# Changing an antibody against a Verrucomicrobiales FHA domain-containing protein

The target is an FHA domain-containing protein from a Verrucomicrobiales bacterium.

Target sequence: MFFLCIYKGKERMIEVERRQIIIGRPSSSLGHPDLNLQPDKNVSRRHARIFLKDGCYWIEDLGSRLGVLVNGLRVKDPRRVTFGDRILIGRTEVRMVSTELQK

Starting antibody Fv, with heavy chain (HC) and light chain (LC) each numbered sequentially: VH: EVQLLESGGGLVRPGGSLRLSCAASEFTLRRYFMVWVRQAPGKGLEWVSAISGSGRIIYYADSVKSRFTISRDNSKNTLYLQMNSLRAEDTAVYYCARADTNLEYPIRLWGRGTLVTVSS VL: QSVLTQPPSVSAAPGQKVAVSCSGSSSLIDDFFVSWYQQLPGTAPKLLIYDDSKRPSGIPDRFSGSKSGTSATLGITGLQTGDEADYYCGTFDWDTNSYVFGGGTRLTVL

Backbone model:
């Protein structure tokens, strides 16, 4: 799985190979998340997770301070996400990227 | 034992080319960001290049960009560094090393290094 | 010239303690975890400290790491002659998508 992360106009591609992906910032007590959104200090240490369930990807807010938006809509309960959805975490935009679109 | 073993170092003239290999034993490379780090004689460590587990995310130091090409063959459990247009300042011991699934994580496992000498 | 600054050398007698500093911008030292690498003479580097202060398995607790502001510190207590080595700090540089090392510090135990 590839993630396109956009923060303050800078794009970064991050590769993660896990069934459940914890999104956040690192801390000494909780360690490294699977998707590290530093330097965005508006991101909670355990902000959200993306997980595979019944052949679909889902996103869940893990009690973050600023919440999670998908295409501008706040996530209250776990919901489906797909390639191209715009996920806002802190001030970072995150998108799932298909490997076929990386050509 | 879990280890990384570099090969392919040697003496080459300026402007020449050399291909370094790094074989992993007792673990698979597939999931790891792999890096090349070099050290000129009597000098400090210099990061050279990194490649993601799939090979689709690649970074280079500015000093080697366009001249060096990092690659991997996960079916052969091997990392490569193709070095072209070599210069005297490329003379160094080249270490193969394993990060984790991302480059912001520490470099945990290091090979023993292979010497590249660029001299006329 | 590294963007991470270390003293070129430090020294102390066996049984004493030393600190090795590593300083840089807040985008390097504050924003990302600092690691420390030990290079014994004639050998490859090895990971000594990660995540600012954590020790990998097999590293004795007389090696410690800390971070304050834009400076990270490697502490070594109970110095032994076998600790004589080069020590490098390292971190991720978000601005360039690269990993950077400090210039290195030679520890002499005398």
């Amino acid at each position: 799985m590839f993630f396109l992360c956009i923060y303050k106009g800078k794009e970064r591609m991050i590769e993660v190979e896990r069934r459940q992906i914890i999104i956040g910032r690192p801390s000494s007590s909780l360690g490294h998340p699977d998707l590290n959104l530093q330097p965005d200090k508006n991101v909670s240490r355990r902000h959200a997770r993306i997980f595979l369930k019944d052949g679909c990807y889902w996103i869940e807010d893990l009690g973050s301070r600023l919440g999670v938006l998908v295409n501008g809509l706040r996530v209250k309960d776990p919901r489906r996400v797909t390639f191209g959805d715009r996920i806002l975490i802190g001030r970072t935009e995150v998108r799932m990227v298909s490997t076929e679109l990386q050509k | 034992e879990v280890q990384l073993l570099e090969s392919g170092g040697g003496l080459v003239r300026p402007g020449g080319s050399l291909r370094l290999s790094c074989a992993a034993s007792e673990f698979t490379l597939r999931r790891y960001f792999m890096v090349w780090v070099r050290q000129a004689p009597g000098k400090g460590l210099e990061w050279v290049s990194a490649i993601s587990g799939s090979g689709r995310i690649i970074y280079y130091a500015d000093s080697v960009k366009s001249r060096f090409t990092i690659s991997r063959d996960n079916s052969k459990n091997t990392l490569y560094l193709q070095m072209n247009s070599l210069r005297a300042e490329d003379t160094a011991v080249y270490y193969c090393a394993r990060a984790d699934t991302n480059l912001e994580y520490p470099i945990r496992l290091w090979g023993r290094g292979t010497l590249v000498t660029v001299s006329s | 010239q590294s963007v991470l600054t270390q003293p070129p050398s430090v020294s102390a007698a066996p049984g004493q303690k030393v600190a090795v500093s590593c300083s840089g911008s807040s985008s390097l030292i504050d924003d990302f975890f600092v690691s420390w690498y030990q290079q014994l003479p004639g050998t490859a580097p090895k990971l000594l400290i990660y995540d600012d202060s954590k020790r990998p398995s097999g590293i004795p607790d007389r090696f410690s790491g800390s971070k304050s502001g834009t400076s990270a510190t490697l502490g070594i207590t109970g110095l032994q002659t076998g600790d004589e080595a080069d020590y490098y700090c390292g971190t991720f540089d978000w601005d360039t998508n690269s990993y950077v090392f400090g210039g290195g510090t030679r520890l002499t135990v005398l």

All structures and effects on binding are computer predictions, not measurements.

## Step 1: LC Phe32 to Gly, LC Phe33 to Tyr, LC Asn97 to Asp

Together, these three changes are predicted to destabilize the complex greatly, so the starting design remains the current lead. Originally, LC Phe32 rests against target Gln38, LC Phe33 covers target Pro26, Ser27 and His32, and LC Asn97 grazes target Lys10 and Arg12. Glycine leaves no side chain for packing, but the variant has no reliable pose and no single change can be blamed.

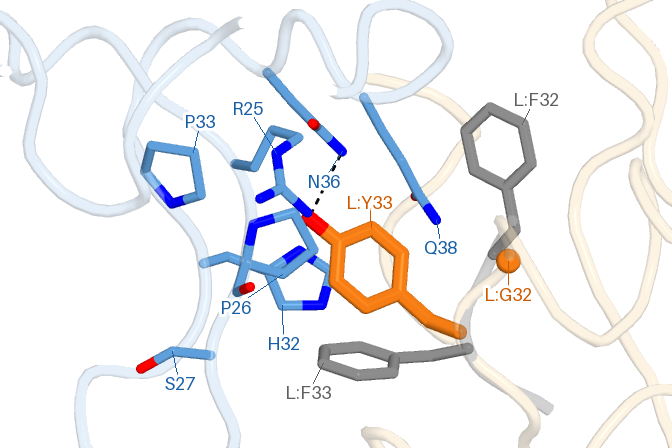
LC Phe33 to Tyr and LC Phe32 to Gly near target Pro26, His32 and Gln38, with old side chains gray, new ones orange and target residues blue. In every panel, a dashed line is a polar contact in that particular model; some don't hold up in repeat predictions, and the text doesn't count them.

## Step 2: HC Arg31 to Phe, HC Asn102 to Val, LC Asp31 to Glu

The prediction for this trio is a much less stable complex. In the current lead, HC Arg31 sits near the similarly charged target Arg18, and HC Asn102 brushes target Ile14. LC Asp31 makes a backbone hydrogen bond to target Gln38 and a salt bridge with target Lys41. The longer glutamate might misplace that charge, though the new contacts are unknown.

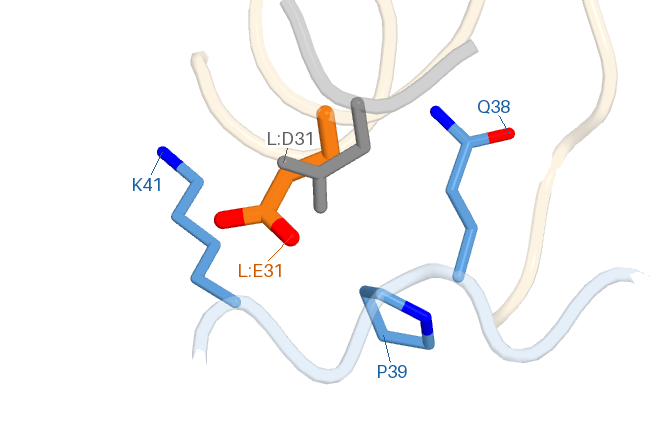
LC Asp31 to Glu beside target Gln38, Pro39 and Lys41.

## Step 3: HC Ser54 to Arg, HC Thr101 to Ser, LC Asp51 to Glu

This combination is predicted to destabilize the complex sharply. HC Ser54 normally hydrogen-bonds to target Glu15 through both backbone and side chain, while HC Thr101 only just reaches it. LC Asp51 hydrogen-bonds to target His32. Longer side chains could upset these close polar contacts, but there is no dependable structure to check.

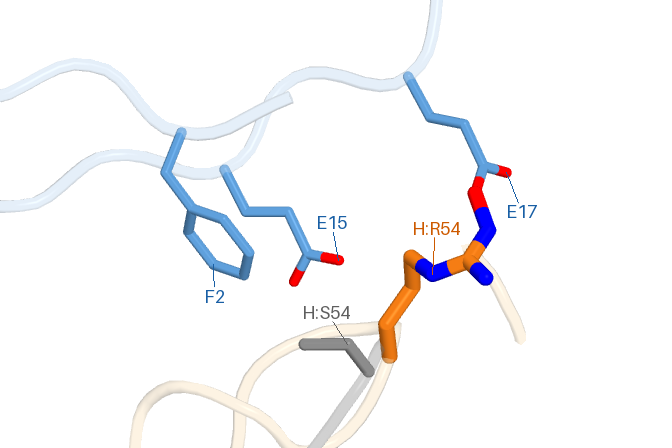
HC Ser54 to Arg near target Phe2, Glu15 and Glu17.

## Step 4: HC Ser52 to Asp, HC Tyr105 to Ser

A large predicted destabilization follows these two changes. Beforehand, HC Ser52 hydrogen-bonds to target Glu15, and HC Tyr105 lies against target His32 while bonding to the backbone of target Pro33. The variant cannot be placed with confidence. Aspartate plausibly repels the glutamate, and serine is probably too short to do the tyrosine's work.

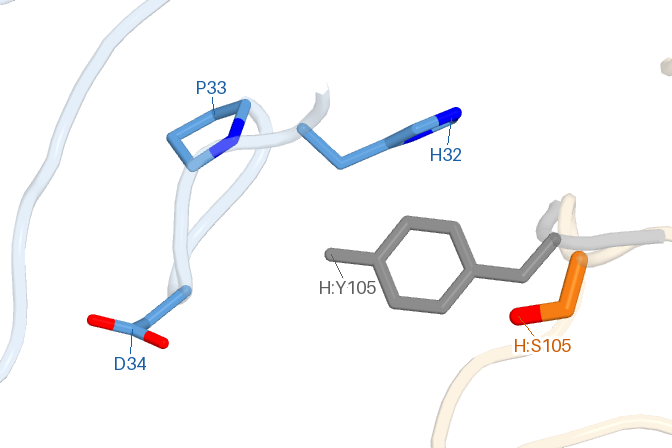
HC Tyr105 to Ser beside target His32, Pro33 and Asp34.

## Step 5: HC Ser54 to Tyr

Changing HC Ser54 to Tyr alone is predicted to destabilize the complex. The serine's small hydroxyl group works with its backbone to hold target Glu15. Tyrosine carries its hydroxyl beyond a bulky ring and probably cannot reproduce that geometry, although its position is uncertain.

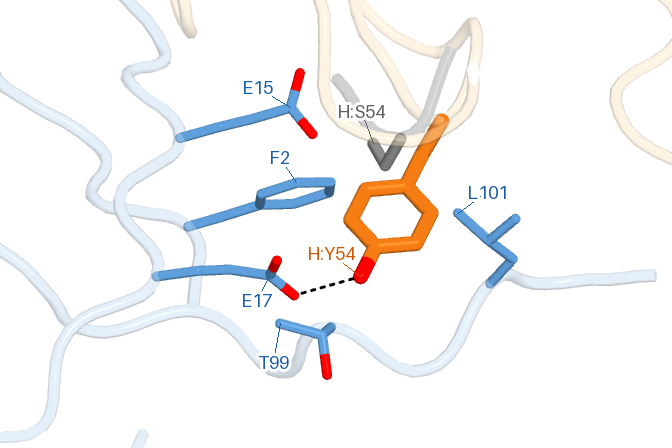
HC Ser54 to Tyr near target Phe2, Glu15 and Glu17.

## Step 6: HC Tyr105 to Ser, LC Asp31 to Glu, LC Phe33 to His

These changes are predicted to leave the complex far less stable. They alter both rings that contact target His32, HC Tyr105 and LC Phe33, along with the salt bridge partner of target Lys41. Reduced packing on the target's loop is a reasonable guess, but no trustworthy pose emerges.

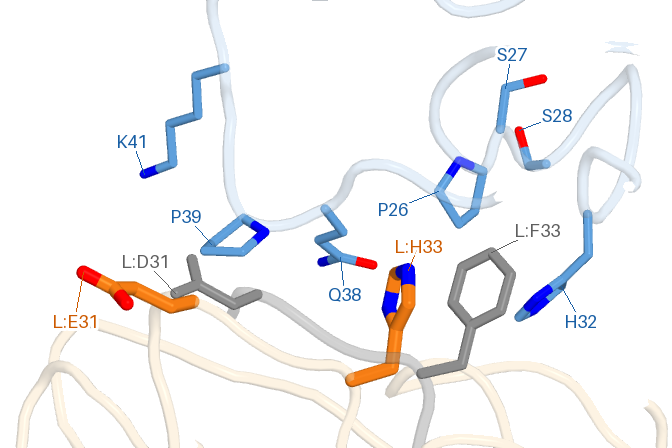
LC Phe33 to His and LC Asp31 to Glu near target Pro26, His32, Gln38 and Lys41.

## Step 7: HC Arg56 to Asp, HC Tyr105 to Ile, LC Asn97 to Leu

Strong destabilization is predicted for this set. In the current lead, HC Arg56 lies along target Phe2 and Thr99, which a short aspartate may not reach. Isoleucine lacks the hydroxyl of HC Tyr105, and leucine at LC 97 offers no polar partner to target Lys10 and Arg12. With the variant's placement unresolved, any of these could contribute.

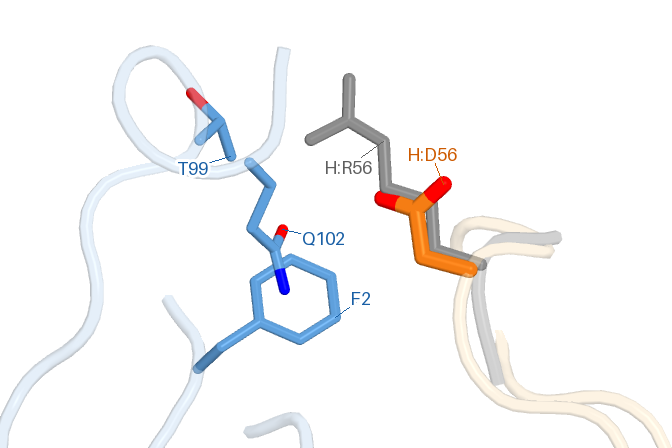
HC Arg56 to Asp near target Phe2, Thr99 and Gln102.

## Step 8: LC Phe32 to Tyr

LC Phe32 to Tyr is predicted to destabilize the complex greatly, although it adds only a hydroxyl group. The original ring sits against target Gln38, perhaps with little room for an extra polar atom. The variant has no reliable pose, and the known contacts do not explain so large an effect.

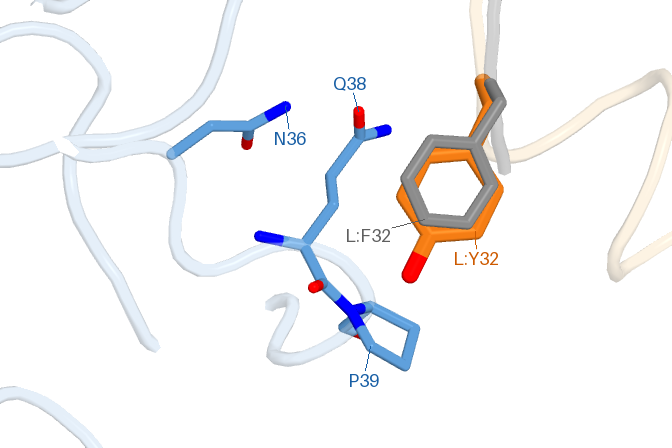
LC Phe32 to Tyr, laid onto the earlier design's pose, near target Asn36, Gln38 and Pro39.

## Step 9: LC Phe92 to Leu

With LC Phe92 to Leu, predicted stability is essentially unchanged, and the change is not kept. Phenylalanine packs against target Arg12, whereas leucine hardly reaches it. LC Trp94 picks up contact with that arginine, which may compensate.

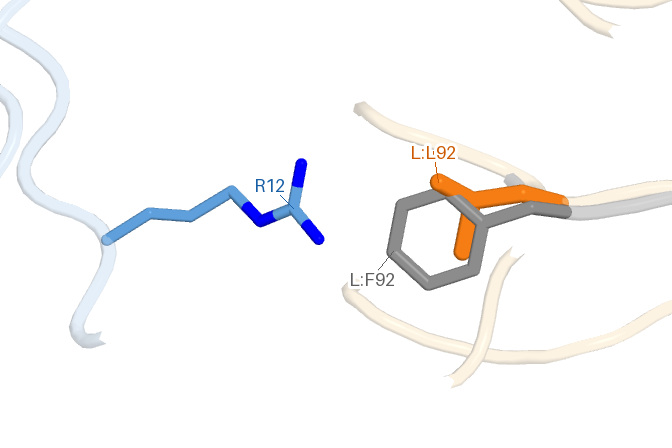
LC Phe92 to Leu beside target Arg12.

## Step 10: LC Asn97 to Asp

On its own, LC Asn97 to Asp is predicted to stabilize the complex, and this design becomes the current lead. Where asparagine merely grazes target Lys10 and Arg12, aspartate forms salt bridges with both. The two side chains are nearly the same size, so the gain probably comes from a negative charge facing this basic patch. Elsewhere, HC Arg56 loses contact with target Thr99.

The same change appears in step 1, which suggests that the loss there comes from one or both phenylalanine replacements.

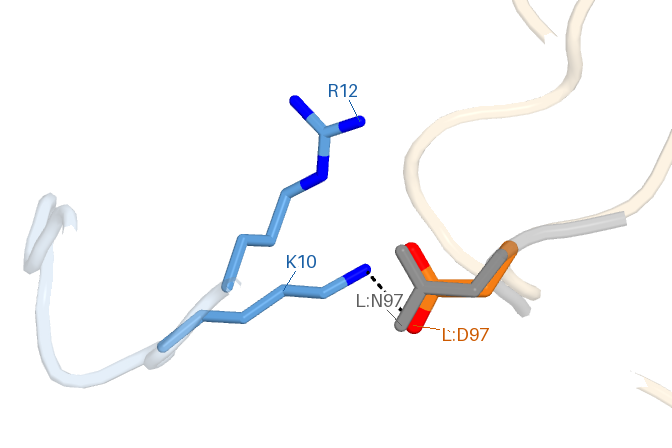
LC Asn97 to Asp beside target Lys10 and Arg12.

## Step 11: LC Phe33 to Arg

LC Phe33 to Arg is predicted to destabilize the complex relative to the new lead and is dropped. Arginine keeps contact with target Pro26 and adds a hydrogen bond to its backbone, but gives up packing against target Ser27 and His32. A flexible, charged side chain may suit this spot less than a nonpolar one. HC Arg31 also ceases to sit near target Arg18, without rescuing the result.

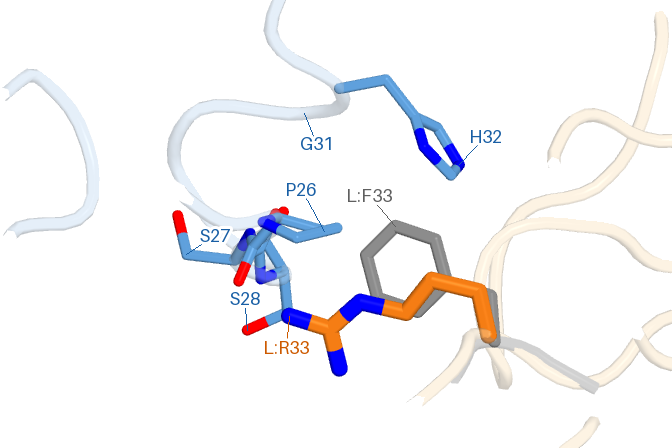
LC Phe33 to Arg near target Pro26, Ser27 and His32.

## Step 12: HC Arg56 to Lys, HC Glu104 to Lys

The two lysines together are predicted to stabilize the complex, and both join the current lead. At HC 56, lysine retains the arginine's contact with target Phe2 but not with target Glu100. At HC 104, glutamate touches and hydrogen-bonds to target Asn36. Lysine instead packs against target Asn36 and Gln38 and bonds to both backbones, whose carbonyl oxygens are natural partners for its amino group.

Meanwhile, HC Tyr105 gains packing and a hydrogen bond with target Asn36, LC Phe33 loses contact with target His32, and HC Arg31 no longer sits near target Arg18. The contacts point toward HC 104, but neither change is tested alone.

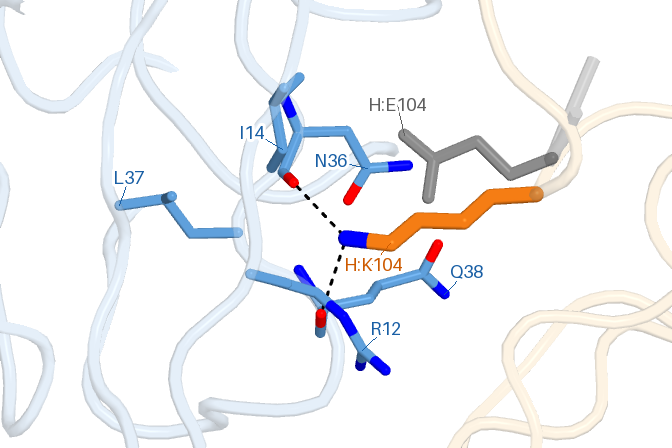
HC Glu104 to Lys near target Arg12, Asn36 and Gln38.

## Step 13: HC Ser52 to Val, HC Ser54 to Tyr, HC Lys104 to Arg

Predicted stability falls steeply with these changes, so the current lead stands. Both serines that hold target Glu15 disappear, and arginine's broader tip may not fit where lysine meets the target's backbone. No convincing pose shows what happens, though step 5 already marks HC Ser54 to Tyr as unfavorable.

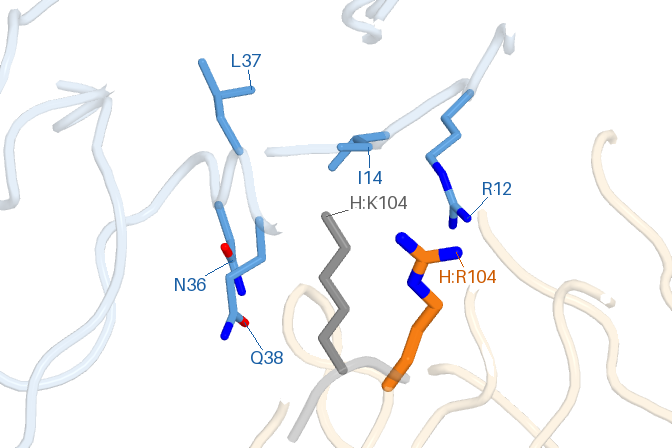
HC Lys104 to Arg near target Asn36, Leu37 and Gln38.

## Step 14: HC Arg31 to Lys, HC Asn102 to Gly

This pair is predicted to leave stability about the same and is not carried forward. In the current lead, HC Arg31 hydrogen-bonds to the backbone of target Glu17, while lysine finds no lasting partner. Neither residue at HC 102 consistently touches the target, and HC Lys104 loses its packing against target Asn36. The lost contacts appear to matter little here.

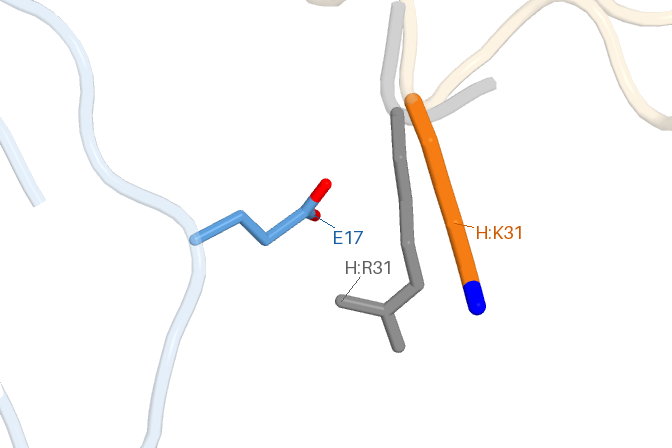
HC Arg31 to Lys near target Glu17.

## Step 15: HC Lys56 to Arg, HC Asp100 to Ala, LC Phe32 to Gly

These three changes are predicted to destabilize the complex severely, and none is kept. Beforehand, HC Lys56 contacts target Phe2, HC Asp100 skims target His32, and LC Phe32 rests on target Gln38 and Pro39. Earlier leads tolerate arginine at HC 56, so the other two changes are likelier causes, but the new arrangement is uncertain.

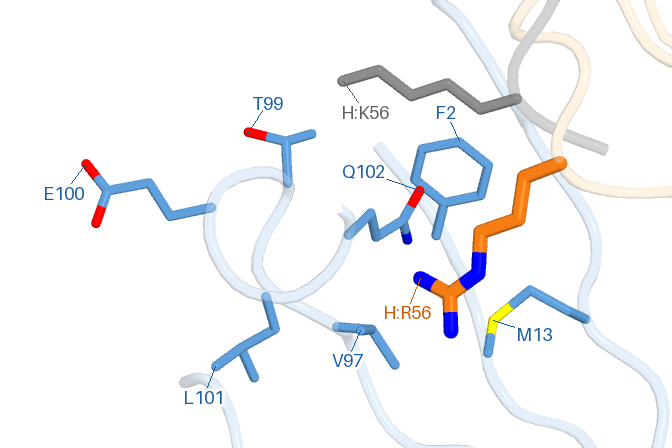
HC Lys56 to Arg near target Phe2, Thr99 and Glu100.

## Step 16: HC Arg30 to Ser, HC Asn102 to Ser, LC Phe33 to Leu

This combination is predicted to stabilize the complex and becomes the current lead. HC Arg30 gives up a salt bridge with target Glu17, and neither new serine makes a persistent target contact. Leucine at LC 33 packs against target Pro26 as phenylalanine does, suggesting that a ring is unnecessary there. These contacts do not explain the gain, and no change can be credited individually.

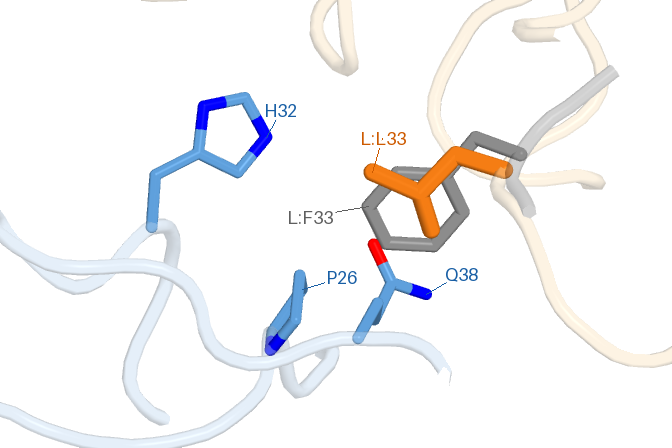
LC Phe33 to Leu near target Pro26, His32 and Gln38.

## The resulting design

The best design overall comes from step 16, with a predicted complex far more stable than the starting one. It carries HC Arg30 to Ser, Arg56 to Lys, Asn102 to Ser and Glu104 to Lys, plus LC Phe33 to Leu and Asn97 to Asp.

Final sequence: VH: EVQLLESGGGLVRPGGSLRLSCAASEFTLSRYFMVWVRQAPGKGLEWVSAISGSGKIIYYADSVKSRFTISRDNSKNTLYLQMNSLRAEDTAVYYCARADTSLKYPIRLWGRGTLVTVSS VL: QSVLTQPPSVSAAPGQKVAVSCSGSSSLIDDFLVSWYQQLPGTAPKLLIYDDSKRPSGIPDRFSGSKSGTSATLGITGLQTGDEADYYCGTFDWDTDSYVFGGGTRLTVL

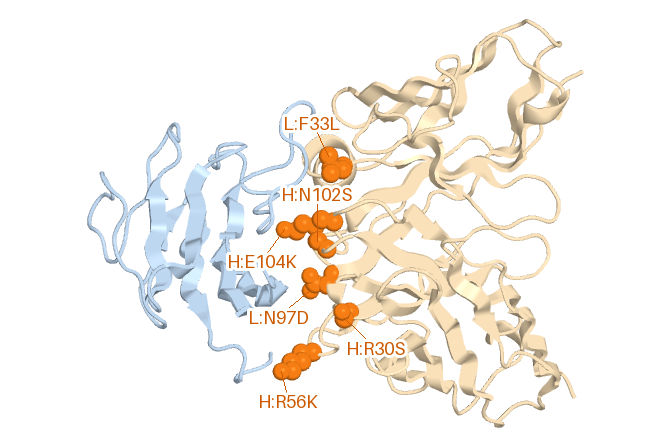
The whole final complex, with the target pale blue, the binder pale orange and side chains that differ from the start as orange spheres.

## What this target wants from a binder

Along the target's strands, the predictions favor small hydrogen-bond donors at HC 52 and 54 for target Glu15, and aspartate at LC 97 facing target Lys10 and Arg12, with the Arg12 salt bridge persisting in the final design. HC Ile57 and LC Trp94 supply broad packing, though neither is varied.

Along the target's loops, they favor phenylalanine at LC 32 against target Gln38 and Pro39, and a nonpolar side chain at LC 33 against target Pro26. The preferred design also has lysine at HC 104 for the target's backbone, tyrosine at HC 105 and aspartate at LC 51 for target His32, and aspartate at LC 31 for target Lys41. Evidence for those four comes only from combined changes.

The clearest things to avoid, according to the predictions, are a bulky ring at HC 54, tyrosine at LC 32 and arginine at LC 33.